Biochemist: The target is alligator interleukin-18-binding protein, possibly just one domain of it: MCSPGADPRSAGAWLPLVLLCGCVQLCRTDASSKLLPEIIYPLKPLPRPALGANFSVSCEAKSAFRDMTIMYWLANLSFVEKLYPNGAVQEGAVRKEPTGTGVVMQRELRFKAFSNKDLNTHFMCVVKNPAGVATTTLQWQPETAAGTEGPVQDSLHS

The starting design is an 83-residue minibinder: MSPEERAEIRRRLDFLIDISEEESSSSNPNVHVYRLIIPIPEEELEKILRSFAKFLRENGVEVEEGEGSIRFNFEGNEYIIIV

Backbone model:
Amino acid sequence: MCSPGADPRSAGAWLPLVLLCGCVQLCRTDASSKLLPEIIYPLKPLPRPALGANFSVSCEAKSAFRDMTIMYWLANLSFVEKLYPNGAVQEGAVRKEPTGTGVVMQRELRFKAFSNKDLNTHFMCVVKNPAGVATTTLQWQPETAAGTEGPVQDSLHS
Amino acid sequence: MSPEERAEIRRRLDFLIDISEEESSSSNPNVHVYRLIIPIPEEELEKILRSFAKFLRENGVEVEEGEGSIRFNFEGNEYIIIV
Repeated sequence: MCSPGADPRSAGAWLPLVLLCGCVQLCRTDASSKLLPEIIYPLKPLPRPALGANFSVSCEAKSAFRDMTIMYWLANLSFVEKLYPNGAVQEGAVRKEPTGTGVVMQRELRFKAFSNKDLNTHFMCVVKNPAGVATTTLQWQPETAAGTEGPVQDSLHS
Repeated sequence: MSPEERAEIRRRLDFLIDISEEESSSSNPNVHVYRLIIPIPEEELEKILRSFAKFLRENGVEVEEGEGSIRFNFEGNEYIIIV
């Protein structure tokens, strides 16, 4: 049963535009799957930033609806500004590049000083248009591939 | 208006409704007032609203545009959408 997320439209109930991560995308039956938003980046785990680094990552997507597409980031299924009211992590402005009747969009997620809290936070980009929704989650490469592991452990033996 | 045009209007209207909160029902059940509540910049919401107004007009629907709002009739209902 993949469709229980139909209740966000209850009278008076306002929900953040939280994507119902489970079955919603699998149960989507809109006729025009070619019209769904398409996230083109990020699609693979990213190199892990060093702790304390000023870092940003852009969500990039295509949409068939040039002027009716929205894009935003969630942090643990909340708006970024709610989980990070001090601004340690912030969203950038949406940038758009028209492509005929469609659009390519991007929006940064900015880390002032990358922290262990950020490693343990679930960041998700959400792109929504009249045909539906697409999401992607930030994933970090394991430390063994990122190059932050080896020197530290070796110096402990010295 | 073709069935395809009607369906596309409905799709776009439903998108706006989905990112809105309906304000208190009026005594007239055929009048719907929606306020866009998604926390993205107001100027982005305004652009979306104006784009929908243009689309409605291109498909033969009369639209009254106000400051931060549009009003139109569709399928026997009056819709007012507010930024």

How does it sit?

Structural biologist: The binder's first helix lies against the target's F65, M68 and K128 to P130, with binder D18 forming a salt bridge to K128. A binder loop covers the target's I70, Y72 and F79, and the second helix meets its D67, M68 and V94. All structures and outcomes here are model predictions, not experimental results.

Biochemist: The first candidate is E8I, in the first helix, where the glutamate grazes the target's F65. Which way does predicted binding move?

Structural biologist: Sharply downward. The isoleucine finds no lasting partner, and binder R12 and I48 lose the target's F65 and M68, respectively. This edge position may suit a polar side chain.

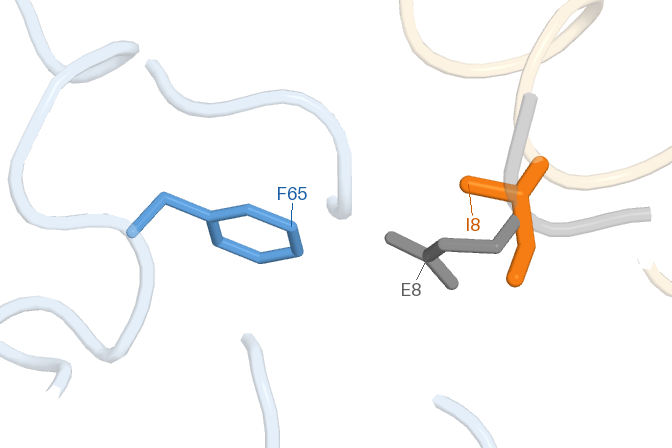
E8I beside the target's F65, with the old side chain gray, the new one orange and target residues blue. Each close-up shows one of several predicted models, with close polar atoms joined by dashes; the text counts only contacts that most of the models share.

Biochemist: In the second helix, E44 rests against the target's V94. Is E44V likely to harm binding?

Structural biologist: Yes, severely, by prediction. The variant cannot be placed with confidence. Valine removes a charge and favors helices less, and either could matter.

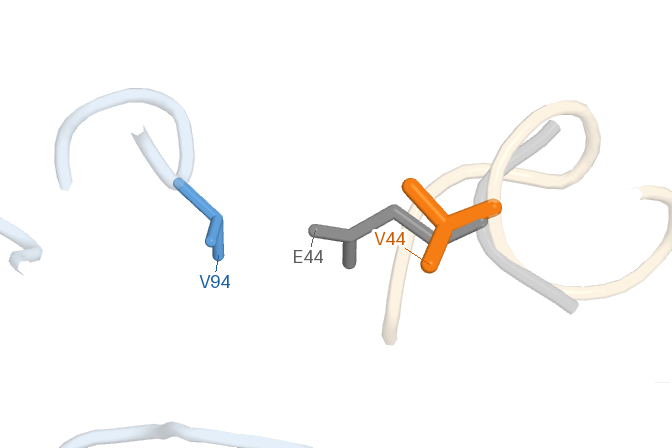
E44V laid onto the earlier pose, with the target's V94.

Biochemist: R12, in the first helix, lies against the target's F65, M68 and P130. Is R12E worse than the working design?

Structural biologist: Yes, it is predicted to be far worse, with no reliable pose. Arginine's long side chain can cover nonpolar surfaces, which the shorter, oppositely charged glutamate probably cannot match.

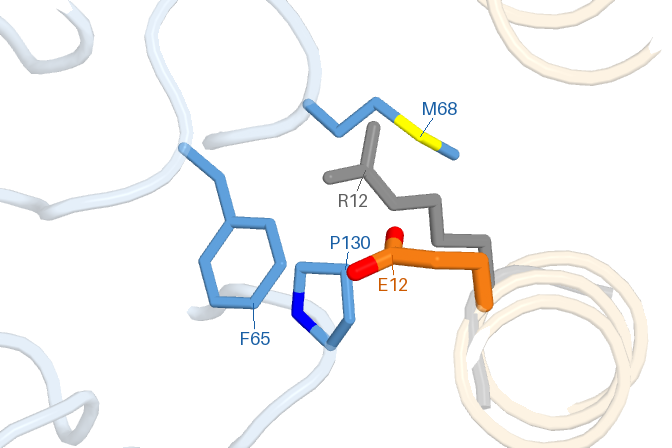
R12E laid onto the earlier pose, with the target's F65, M68 and P130.

Biochemist: The loop's I40 contacts the target's I70. Where does I40S take binding?

Structural biologist: Nowhere; the prediction stays about flat, so we keep isoleucine. Serine only brushes the target's R107, and binder I48 leaves M68. Binder F15 gains I70 and binder P39 makes a backbone hydrogen bond to R107, which may compensate.

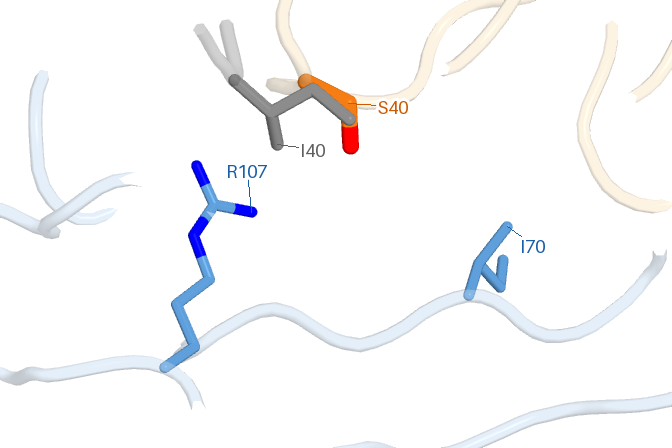
I40S with the target's I70 and R107.

Biochemist: Is E21Q+I40L likely to hurt? E21, in the first strand, has no regular target partner, while I40 meets the target's I70.

Structural biologist: Yes, it is likely harmful. Leucine still contacts I70, binder F15 joins it, and glutamine stays unengaged. Those contacts don't explain the decline, and neither substitution can be singled out.

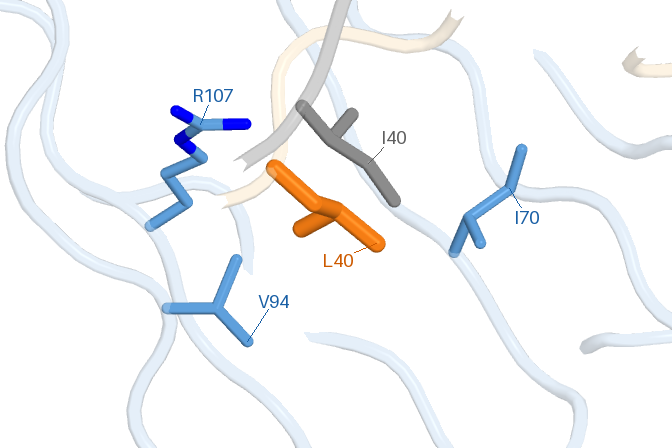
I40L with the target's I70, V94 and R107.

Biochemist: S51, in the second helix, touches the target's D67. Does S51R fare worse than the working design?

Structural biologist: Yes, far worse in the prediction. Arginine forms a salt bridge with D67 but also approaches the target's positive K96. Binder F15 gains I70, while R12 loses F65. Repulsion may outweigh the new ion pair.

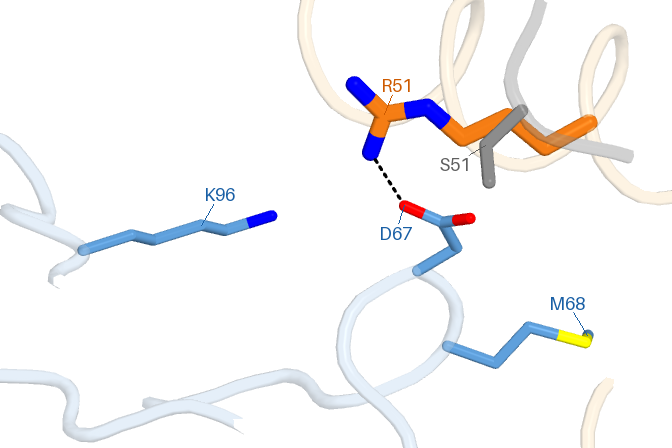
S51R with the target's D67, M68 and K96.

Biochemist: In that helix, E44 meets the target's V94 and I48 its M68. Which direction does binding go with E44Q+I48L?

Structural biologist: Downward, as modelled. Leucine retains M68 and binder F15 gains I70, but glutamine only skims V94. The lost charge is a suspect, though the pair doesn't isolate it.

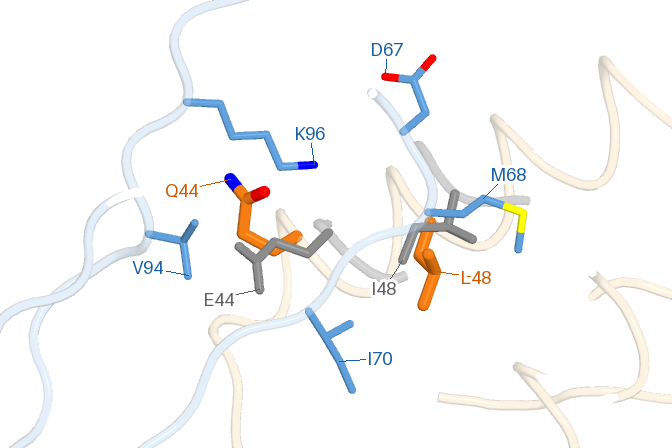
E44Q+I48L with the target's D67, M68, I70, V94 and K96.

Biochemist: E8 grazes the target's F65, and the loop's P41 its R107. Is E8T+P41I likely to be harmful?

Structural biologist: Yes, a large loss is predicted, and the placement is uncertain. Threonine, like the earlier isoleucine, branches near the backbone and may strain the first helix, but P41I could also contribute.

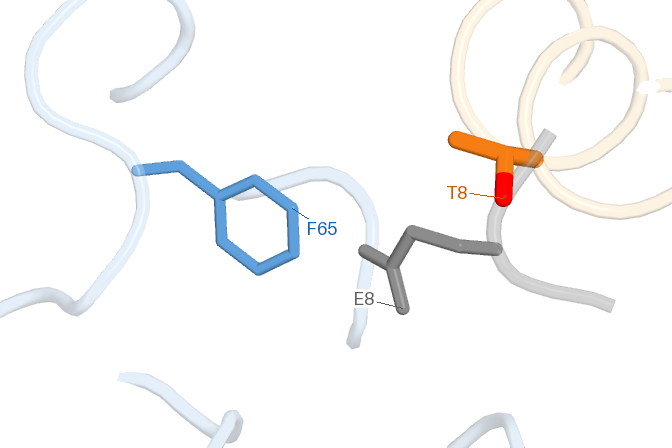
E8T with the target's F65.

Biochemist: Take P41E alone, replacing that light touch on the target's R107. Is it worse than the working design?

Structural biologist: No, they are predicted to be comparable, and proline stays. Glutamate brushes the target's A93. Binder E44 gains a salt bridge to K96 and F15 reaches I70, while I48 loses M68. Proline itself seems dispensable here.

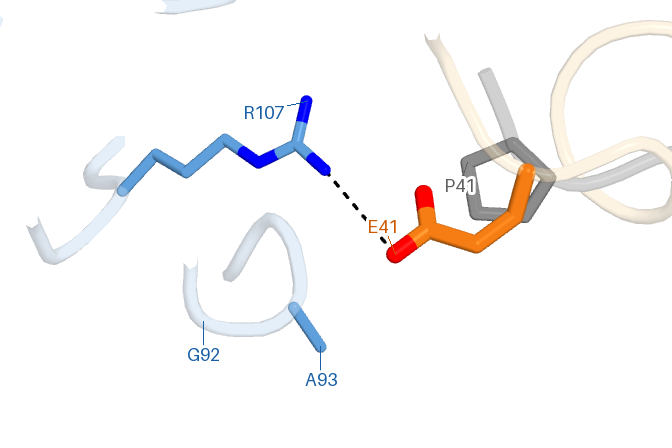
P41E with the target's G92, A93 and R107.

Biochemist: The loop's I38 sits against the target's I70 and Y72. How does binding move with I38V?

Structural biologist: Upward in the prediction, so I38V enters the working design. Valine keeps both partners and binder I40 now reaches Y72, although I48 loosens from M68. The smaller side chain may let the loop settle better.

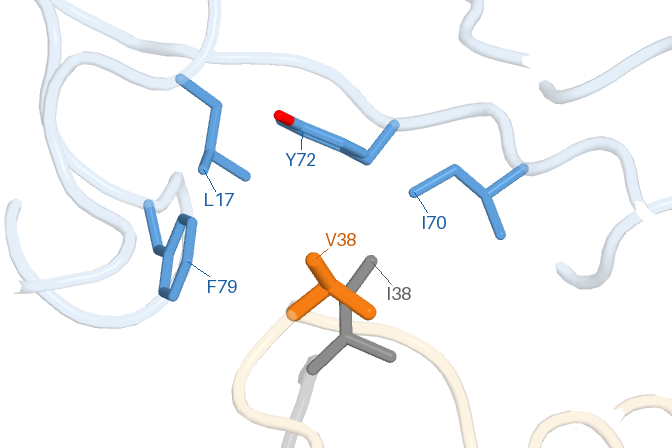
I38V with the target's L17, I70, Y72 and F79.

Biochemist: F15, in the first helix, now spans the target's M68, I70, K128, N129 and P130. Is F15L likely to do damage?

Structural biologist: Yes, heavy damage is expected. Leucine keeps only P130, and the binder shifts, with its R11 losing F65, V38 losing I70 and I40 losing Y72. The broad aromatic ring probably anchors the pose.

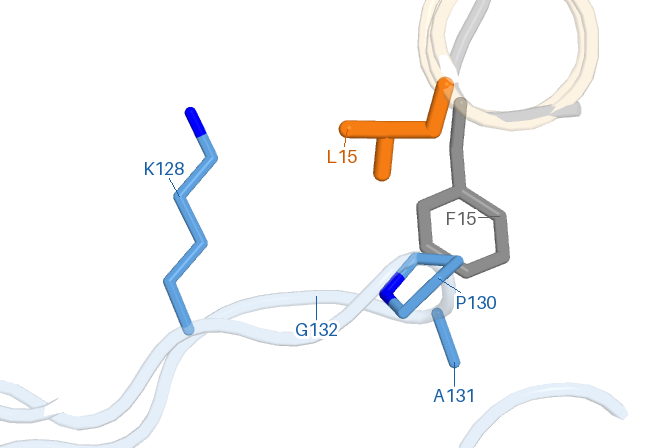
F15L with the old binder laid onto the new pose, beside the target's K128, P130, A131 and G132.

Biochemist: S20, in the first strand, has no consistent contact with the target. Is S20G worse than the working design?

Structural biologist: No, they are comparable by prediction, and serine stays. Glycine is equally unengaged, so this side chain apparently matters little.

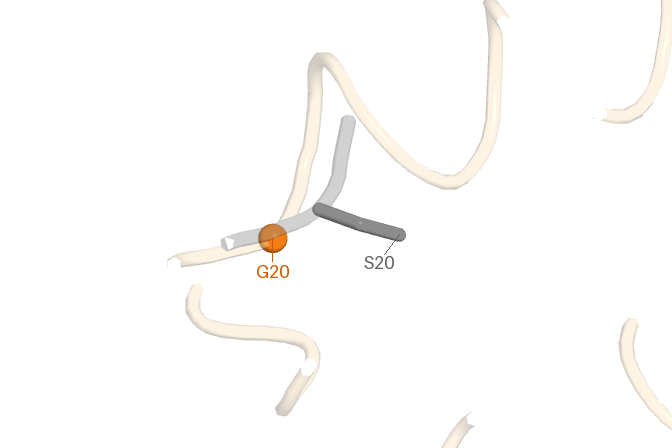
S20G, with no target residue near enough to draw.

Biochemist: E44, in the second helix, currently lacks a stable partner. Which way does binding go with E44L?

Structural biologist: Steeply downward, as computed. Leucine skims the target's V94 and K96, the pose moves, and binder R11 and I40 lose F65 and Y72, respectively. Leucine suits helices, so lost charge better explains both this and E44V.

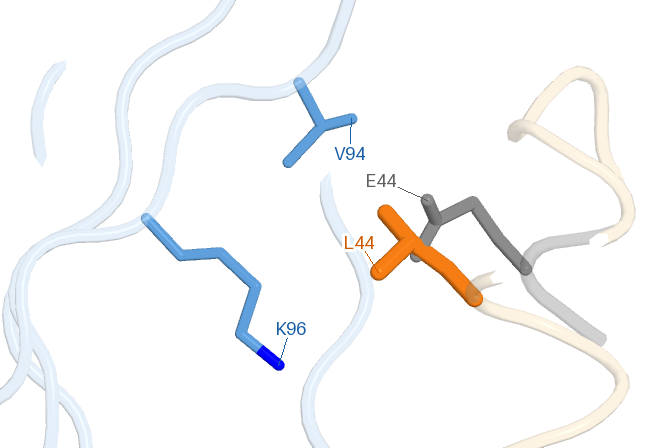
E44L with the target's V94 and K96.

Biochemist: The loop's V38 contacts the target's I70 and Y72, while I48, in the second helix, lightly touches its D67, M68 and I70. Is V38W+I48N likely to be harmful?

Structural biologist: Yes, the predicted drop is large, and no dependable pose emerges. Tryptophan may crowd the loop, or asparagine may be too polar beside M68; we cannot separate them.

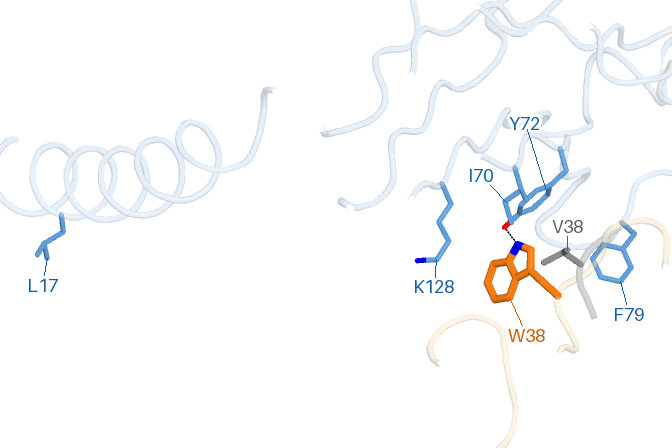
V38W with the target's L17, I70, Y72, F79 and K128.

Biochemist: In the loop, P39 rests on the target's Y72 and F79, and P41 grazes its R107. Is P39R+P41T worse than the working design?

Structural biologist: Yes, it is modelled as much worse. Arginine keeps F79 but loses Y72, and threonine has no lasting contact. Proline's ring may suit those aromatics, though both substitutions could loosen the loop.

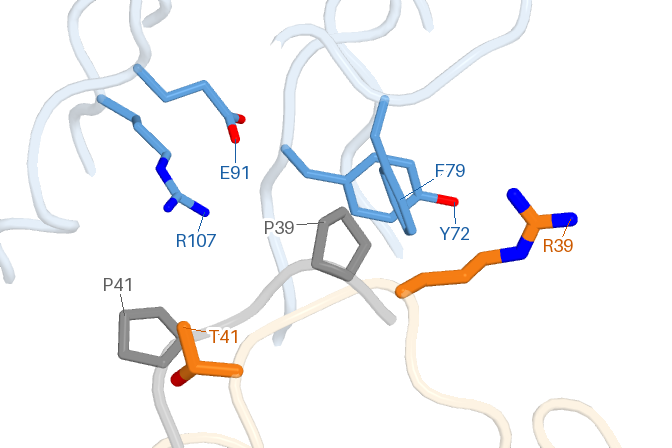
P39R+P41T with the target's Y72, F79, E91 and R107.

Biochemist: R11, in the first helix, lies against the target's F65 and P130. Where does R11Q move binding?

Structural biologist: Upward, by prediction, and R11Q joins the working design. Glutamine gives up F65 but stays against P130 and hydrogen-bonds to its backbone, while binder I48 regains M68. The shorter amide seems well placed for that bond.

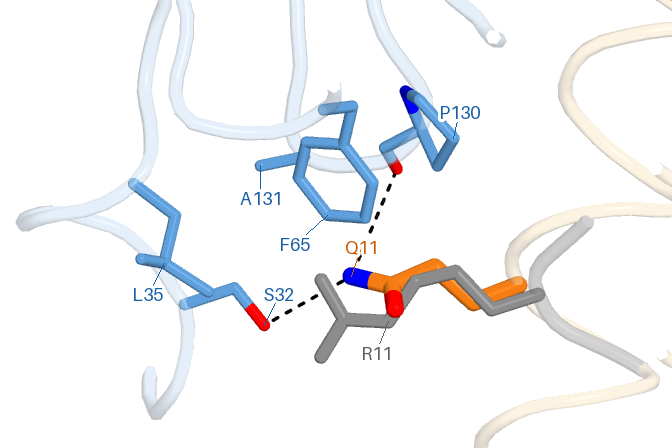
R11Q with the target's S32, L35, F65, P130 and A131.

Biochemist: In this working design, E44 forms a salt bridge with the target's K96. Is E44Q alone likely to hurt?

Structural biologist: Yes, it is predicted to hurt badly. Glutamine rests against the target's V94 instead. Its shape is nearly glutamate's, which points to the negative charge, lost in every substitution here.

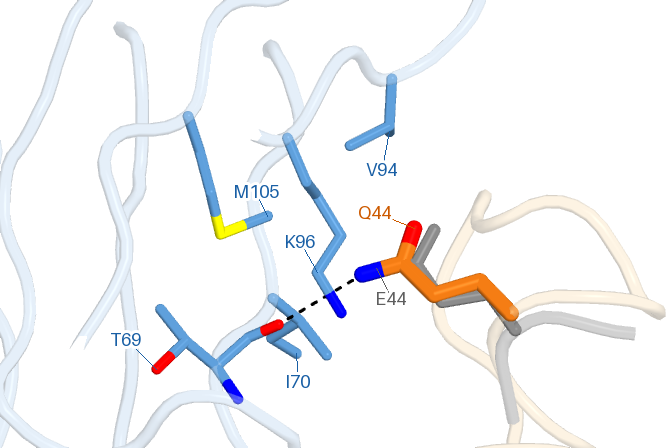
E44Q with the target's T69, I70, V94, K96 and M105.

Biochemist: Y34, in the second strand, has no regular target partner, and the loop's P41 brushes the target's R107. Is Y34F+P41S worse than the working design?

Structural biologist: No, it is predicted to be better, and both are kept. Neither new residue consistently touches the target, so contacts don't explain the gain, and neither earns individual credit.

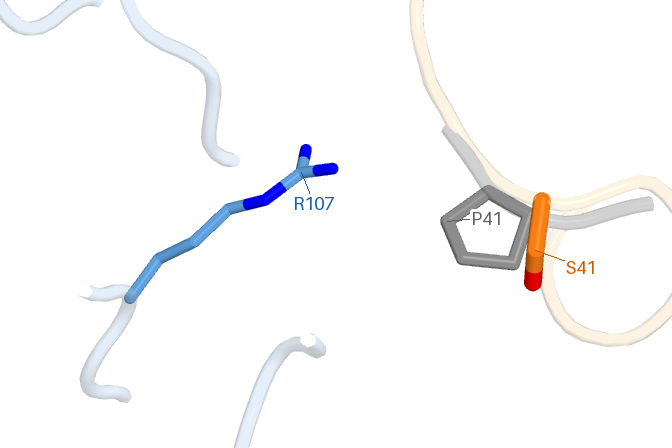
P41S with the target's R107.

Biochemist: Which design is best overall?

Structural biologist: That one, carrying R11Q+Y34F+I38V+P41S. It is predicted to bind far better than the start, with a confidently modelled interface: MSPEERAEIRQRLDFLIDISEEESSSSNPNVHVFRLIVPISEEELEKILRSFAKFLRENGVEVEEGEGSIRFNFEGNEYIIIV

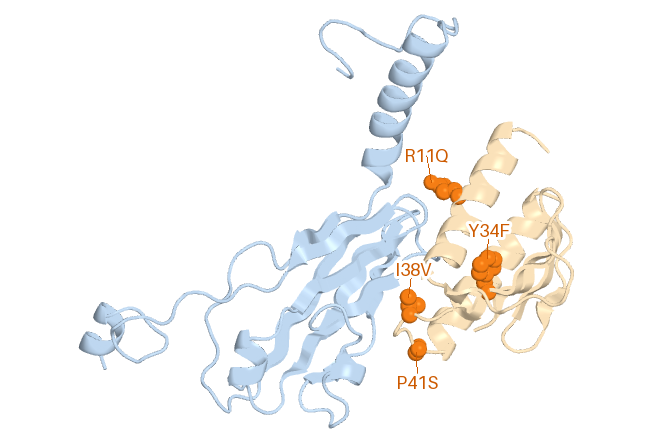
The final complex, target pale blue and binder pale orange, with side chains that differ from the start as orange spheres.

Biochemist: So what does this target want from a binder?

Structural biologist: The predictions favor covering its M68, I70 and P130 with an aromatic ring at binder position 15, supported by a long arginine at 12 and a hydrogen-bonding glutamine at 11. Binder L16, I19, I48 and F52 complete the nonpolar cover, and D18 pairs with the target's K128, though none of these is varied alone.

In the binder's loop, they favor a compact valine at 38 against the target's I70 and Y72, and probably proline at 39 against its Y72 and F79. Position 40 tolerates serine, and 41 need not be proline. In the second helix, they favor a negative charge at 44, near the target's K96.

They disfavor neutralizing E44, shrinking F15, reversing the charge of R12, putting isoleucine at 8, and placing arginine at 51, where the salt bridge comes with a like charge close by.